Shaping a nanobody against a bacterial Rrf2 regulator

The nanobody in this study covered two neighbouring helices of an Rrf2 family transcriptional regulator from bacteria, along with the loops that follow them. That surface mixed oily and aromatic side chains with small residues and scattered charges. Structures and outcomes alike were computed, so every effect on binding described here is a prediction.

Target sequence: MSTVLKLSEAASIAFHAMLFVAENTDGPVSAKTIASALDVSEAHLAKVLQRLAGVGLLRSTRGPKGGFTLGKPAKKITLLDVYEAIEGALSSARCLFGTPICDRKQCIFGEILPEVSKRLREHMATKTLFQLAQ

Starting nanobody: QVQLVESGGGLVQPGRSLRLSCAASGYDISTKTMAWYRQAPGKQRELVASITRRGKTDYADSVKGRFTISRDNGKNTVYLQMNSLKPEDTAVYYCNVILTRYWGQGTQVTVSS

Backbone model:
């Protein structure tokens, strides 16, 4: 299935993993449990979880009852925080093709790409994990 | 309207079995990971079992070997077979579509001698 807007698989896994951990607060959640819930491989998930823990969005606890908890309150974690932990800073793209294919003074798509990028950033910067987990 | 309706709860003696059902309407569960949660009085809701769209299962340690989650996508229904029930299994059991806000109303399971 093709789509105009694409997020990486890693970013998709990160969003859903963060939401799942936020919704399961009765203790640390193991990587195995998260992988089962998201229906993804543990190996791919492990890379994403390590990245999220490295930037403080998750906290890792070792041992047989270990796993992951949120590294900060869900009210303080935005979708943009999660996105940028995986993808780096969200940029304002000016050409839909990534590399411009023409040198016209006016883009054939008008201002659509900057407008969409701004709207997406605004949404992601204002939506918290707490709001989504309710 | 999306509804998840749990059934099959009740009062049983320790060591007995119950089978819970969760029938979904207004929502196709065939491509979703489904879960059973439970909540005992004064405790937080805990994940009991989950099942992926392809049938891969996961269980809380406290129920592993005694409980079995299954699904029948043709009936849009998820089941929890609960064997060798203990008083510690006493709780309201909820069906949930993972990563959604779709929850059932719950069915009470009470295990008491």
């Amino acid at each position: 299935m093709s789509t105009v807007l694409k997020l990486s698989e890693a970013a998709s896994i990160a969003f859903h993993a963060m939401l799942f951990v936020a919704e399961n607060t009765d203790g640390p959640v193991s990587a195995k449990t998260i992988a089962s819930a998201l229906d993804v491989s543990e190996a791919h998930l492990a890379k994403v979880l390590q990245r999220l823990a490295g930037v403080g969005l998750l906290r890792s606890t070792r041992g047989p009852k270990g796993g992951f908890t949120l590294g900060k309150p869900a009210k303080k974690i935005t979708l943009l925080d999660v996105y940028e932990a995986i993808e780096g800073a969200l940029s304002s793209a000016r050409c839909l093709f990534g590399t411009p294919i023409c040198d016209r003074k006016q883009c054939i798509f008008g201002e659509i790409l900057p407008e969409v990028s701004k709207r997406l950033r605004e949404h992601m910067a204002t939506k918290t994990l707490f709001q989504l987990a309710q | 309207q999306v509804q998840l309706v749990e059934s099959g709860g009740g009062l049983v003696q320790p060591g007995r079995s119950l089978r819970l059902s969760c029938a979904a309407s207004g929502y196709d569960i065939s491509t979703k990971t489904m879960a059973w949660y439970r909540q005992a009085p004064g405790k937080q809701r805990e994940l009991v079992a989950s099942i992926t769209r392809r049938g891969k299962t996961d269980y809380a340690d406290s129920v592993k070997g005694r409980f079995t989650i299954s699904r029948d996508n043709g009936k849009n229904t998820v089941y929890l077979q609960m064997n060798s029930l203990k008083p510690e299994d006493t709780a309201v059991y909820y069906c949930n579509v993972i990563l959604t806000r779709y929850w059932g109303q719950g069915t009470q399971v009470t295990v008491s001698s």

Residues are numbered sequentially along each chain, with no antibody numbering scheme. At the start, the binder's CDR3 loop placed I98 and L99 against the target's helices around F20. CDR2 ran along the target from K32 to D39, T33 of CDR1 met target A37, and framework residue Y37 hydrogen bonded to target N24. Each round made one or two replacements in the parent, the best design up to that point.

The first round combined S50L and R53A in CDR2, and the result was superior by the score. Serine 50 had only grazed target S36, whereas leucine packed against both S36 and A37, plausibly because a larger nonpolar group could reach these small residues. Alanine 53 gave up the arginine's salt bridge to target D39, and binder D58 stopped packing on S36. This round alone could not divide the credit. Both replacements entered the parent.

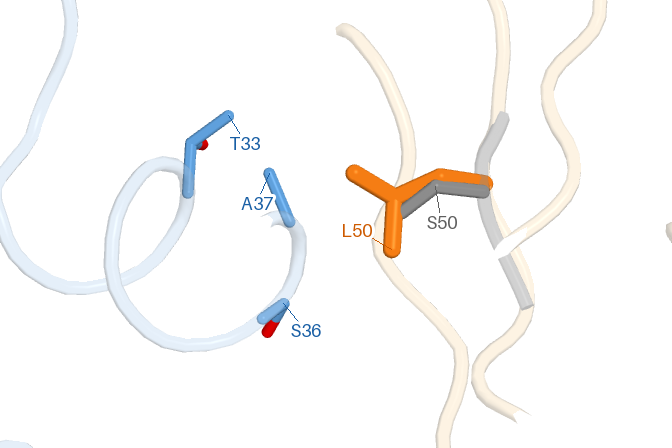
S50L beside target T33, S36 and A37, with the old side chain in gray, the new one in orange and target residues in blue. Only one of the repeated predictions is pictured each time, with dashes for its possible hydrogen bonds; a bond that most other predictions lack is treated as absent in the text.

Next came L99D in CDR3, inferior by the score. Leucine had nestled among target H16, L19, F20 and L38. Aspartate kept only H16, to which it added a hydrogen bond. One polar bond apparently could not repay the loss of a largely hydrophobic contact patch.

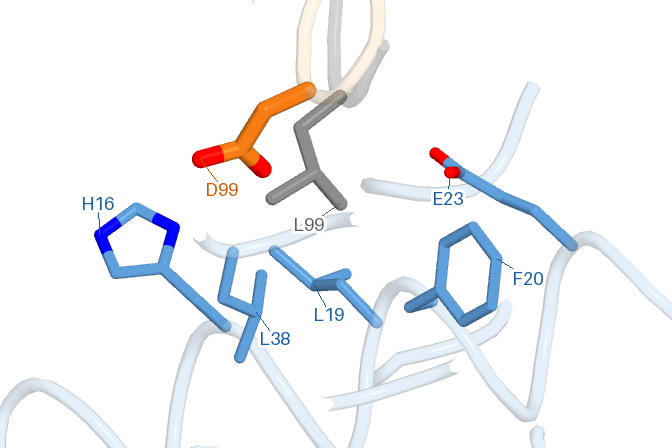
L99D with target H16, L19, F20, E23 and L38.

R54K, in CDR2, left the design about level by the score. The parent's arginine formed a salt bridge with target D39, while lysine found no lasting partner, and binder T33 also lost its packing on target A37. The bridge therefore seemed dispensable here. The parent kept its arginine.

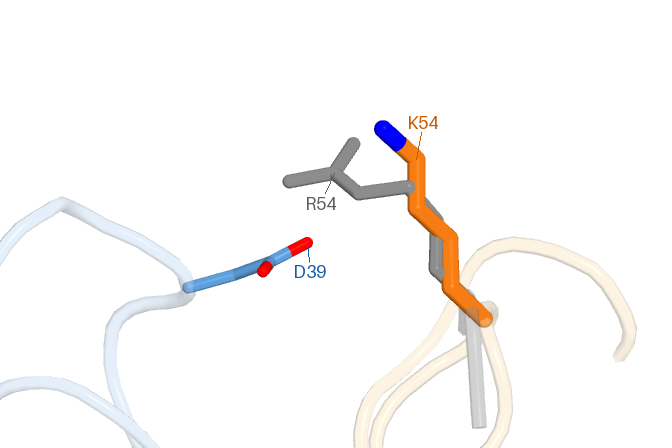
R54K with target D39.

Pairing I98L with L99P gave a design far inferior by the score. The original residues had together covered target H16, L19, F20, A37 and L38, but the variant could not be placed reliably on the target. Either replacement might have been responsible.

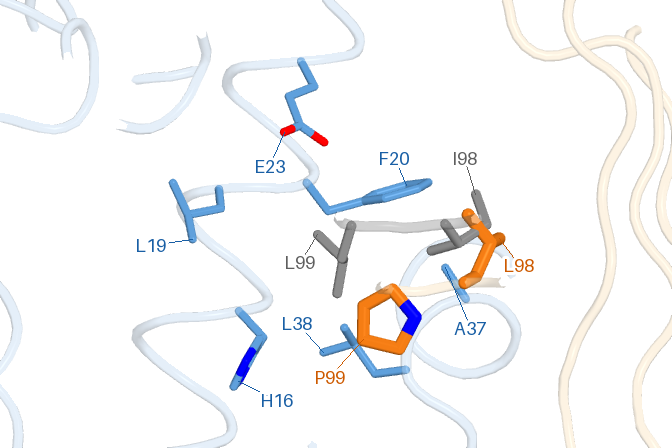
L99P and I98L near target H16, L19, F20, E23, A37 and L38.

L99P on its own was also far inferior by the score. Proline touched only target H16, and a new hydrogen bond from binder T100 to target E23 did not compensate. Proline has little reach and restricts the backbone, so it probably could not fill the space leucine had occupied. It could have accounted for the previous round's loss by itself.

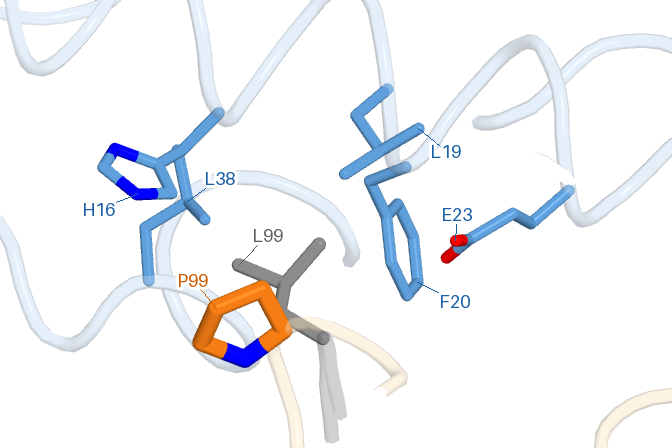
L99P with target H16, L19, F20, E23 and L38.

With T52Y in CDR2, the design became far inferior by the score. Threonine had sat against target S36 and D39, and with tyrosine the model gave no trustworthy binding position. A likely reading is that an aromatic ring was too large for so close an approach.

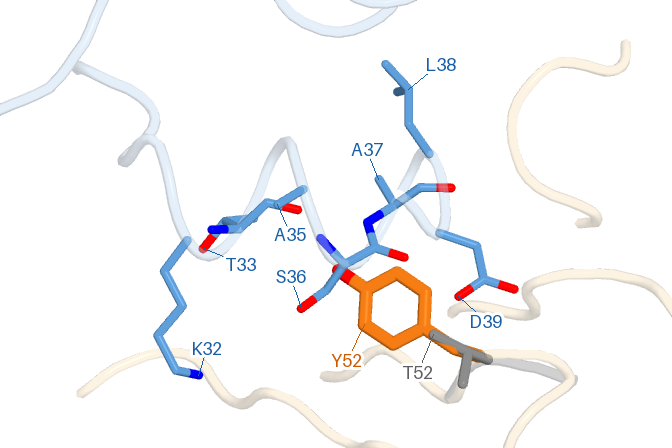
T52Y, with the variant laid onto the earlier design's pose, near target S36, D39 and their neighbours.

The CDR1 replacement T33L proved far inferior by the score as well. The binder's threonine had packed on target A37, and in the starting design it had also hydrogen bonded to that residue's backbone. Leucine is larger and has no hydroxyl, either of which might explain why no dependable complex emerged.

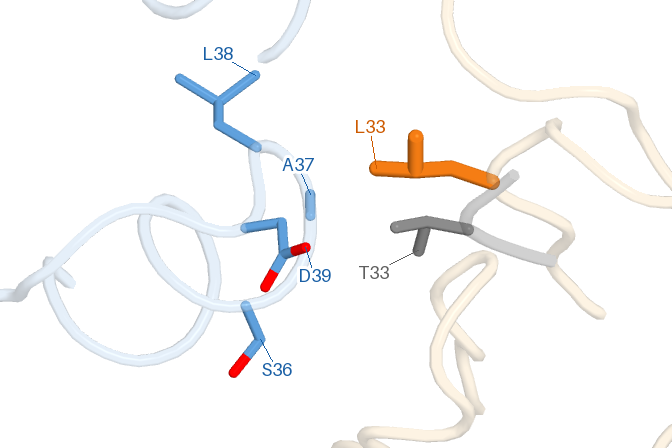
Binder T33L near target S36, A37, L38 and D39.

D58G together with L99P was far inferior by the score. In CDR2, D58 had made a salt bridge to target K32 and had both touched and hydrogen bonded to target T33. The variant's placement was uncertain, and since L99P had already been so costly alone, the round said little about glycine.

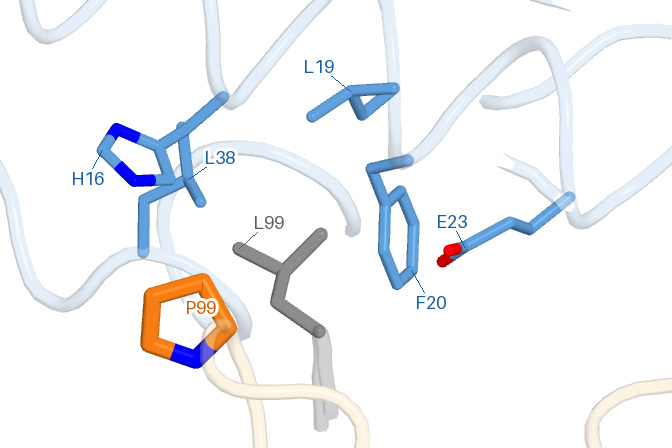
L99P, from the variant with D58G, near target H16, L19, F20 and L38.

The following round tried R54Y and I98T, a pair that was inferior by the score. Tyrosine merely brushed target D39 where arginine had formed a salt bridge. Threonine still lay against target F20 and A37, though with less nonpolar surface than isoleucine offers. Since lysine had lost the same bridge without penalty, position 98 was a reasonable suspect, but neither change was isolated.

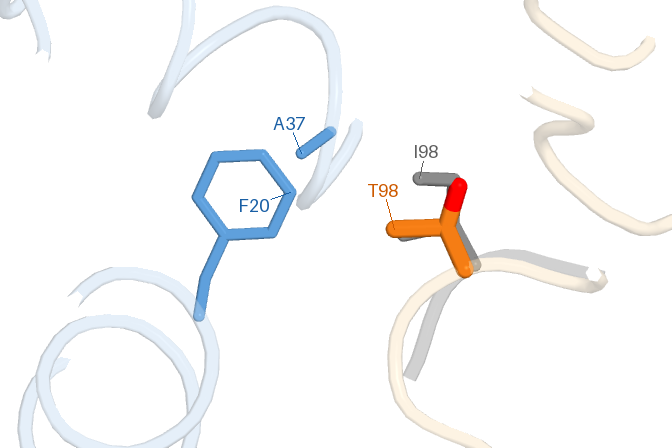
I98T with target F20 and A37.

L99M came out inferior by the score. Methionine retained target H16, L19 and F20 but missed L38, and binder T33 no longer packed on target A37. Being hydrophobic was evidently not enough, and leucine's branched shape may have fitted better than a flexible, unbranched chain.

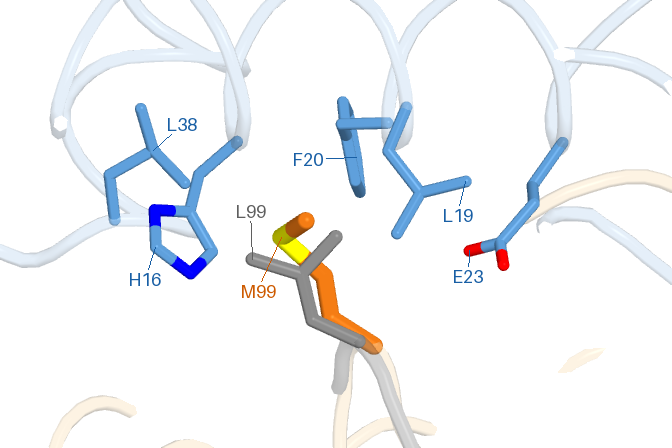
L99M with target H16, L19, F20, E23 and L38.

The reversion L50S was far inferior by the score. Packing against target S36 and A37 shrank to a faint touch on S36, although binder D58 regained its contact there. Because A53 stayed in place, this round isolated position 50 and supported leucine as the useful part of the first round.

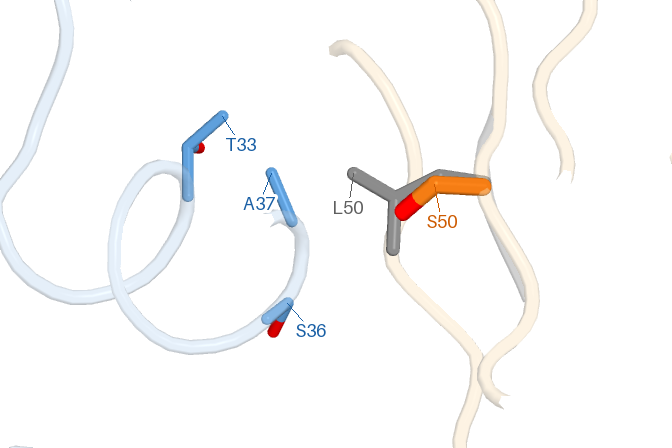
L50S with target T33, S36 and A37.

Combining T52V and D58G made the design far inferior by the score. Valine kept threonine's contacts with target S36 and D39, while glycine lost everything aspartate had done at target K32 and T33. The contacts pointed toward position 58, though the missing hydroxyl at 52 could also have mattered.

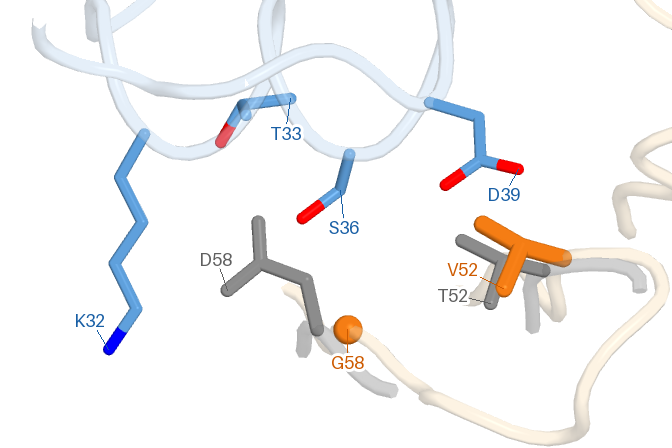
T52V and D58G with target K32, T33, S36 and D39.

T52S was superior by the score and was carried into the parent. Serine let go of target S36 but stayed against D39 and gained a hydrogen bond to it. Binder R54 added packing and a backbone hydrogen bond at D39, while I98 slipped off target A37. Removing a methyl group may have let the hydroxyl and the surrounding loop settle closer to the aspartate.

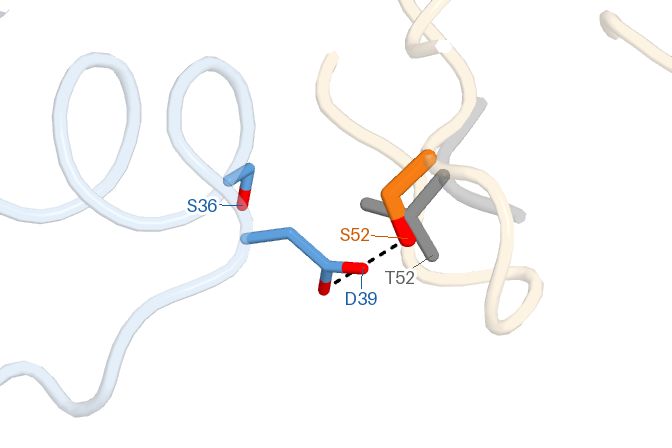
T52S with target S36 and D39.

Against this new parent, T33W with D58E was far inferior by the score. Binder T33 had packed on target A37 and bonded to its backbone, and D58 had held target K32 and T33. No credible pose remained. Tryptophan's bulk would fit the earlier trouble with leucine, but the longer reach of glutamate could not be excluded.

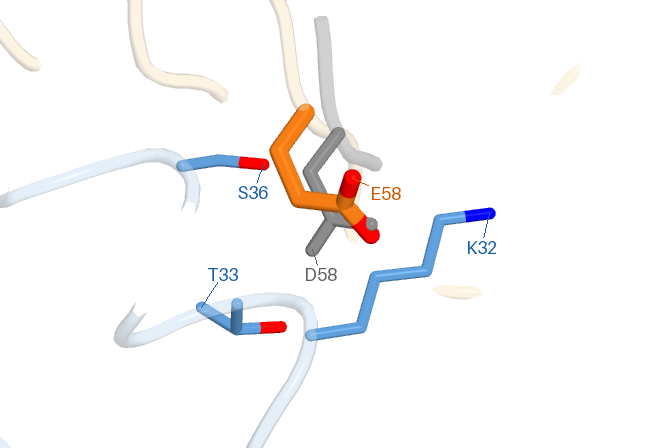
D58E near target K32, T33 and S36.

R54S and I98R together were likewise far inferior by the score, and again the model could not settle the complex. Serine removed the arginine that now engaged target D39 in several ways, while the new arginine put a long, charged chain where isoleucine had met target F20. Both were plausible liabilities.

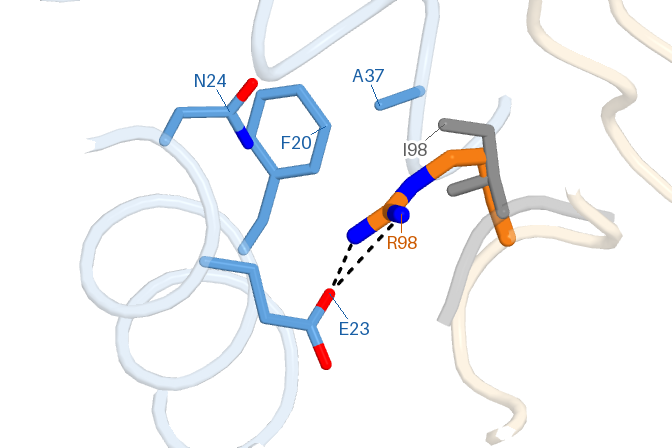
I98R near target F20, E23, N24 and A37.

A round with T57I in CDR2 and R101G in CDR3 was superior by the score, and both replacements were kept. Threonine 57 had lightly touched target K32 and S36, and isoleucine only skimmed K32. Neither arginine nor glycine at 101 held a stable contact. The contacts did not explain the gain, and it could not be assigned to either change.

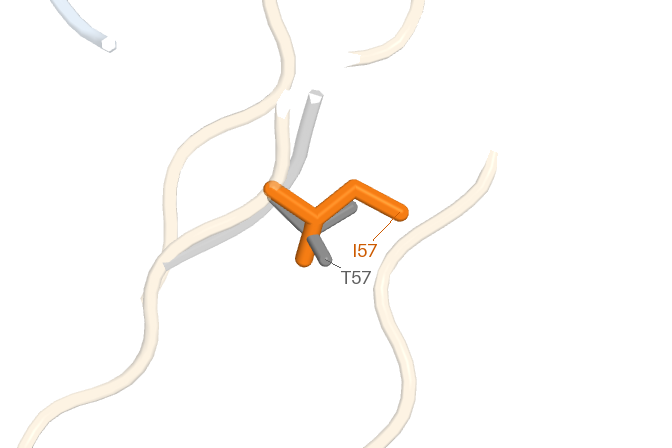
T57I, with no target residue close enough to be drawn.

That design was the best overall. It carried S50L, T52S, R53A, T57I and R101G, was far superior to the start by the score, and had a confidently predicted interface.

Final nanobody: QVQLVESGGGLVQPGRSLRLSCAASGYDISTKTMAWYRQAPGKQRELVALISARGKIDYADSVKGRFTISRDNGKNTVYLQMNSLKPEDTAVYYCNVILTGYWGQGTQVTVSS

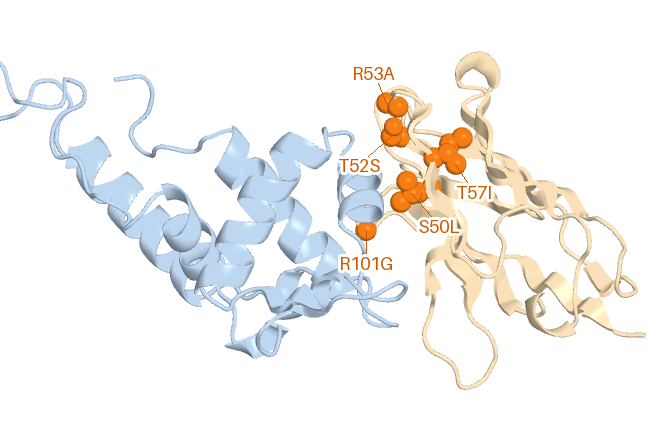
The final complex, with the target in pale blue, the binder in pale orange and side chains that differ from the start as orange spheres.

For this target, the predictions favored two well-fitted leucines on the binder: L99 against target H16, L19 and F20, and L50 over target S36 and A37. They also favored a small hydroxyl side chain at 52 facing target D39, and threonine at 33 beside target A37. With less direct evidence, they supported keeping I98 on target F20 and the acidic D58 at target K32 and T33. Binder R54 at target D39, Y37 at N24 and K56 at S36 and V40 rounded out the modelled interface, though lysine had been tolerated at 54 and the other two were never varied. The changes to avoid were bulkier side chains at binder positions 33 and 52, a return to serine at 50, and aspartate, proline or even methionine at 99.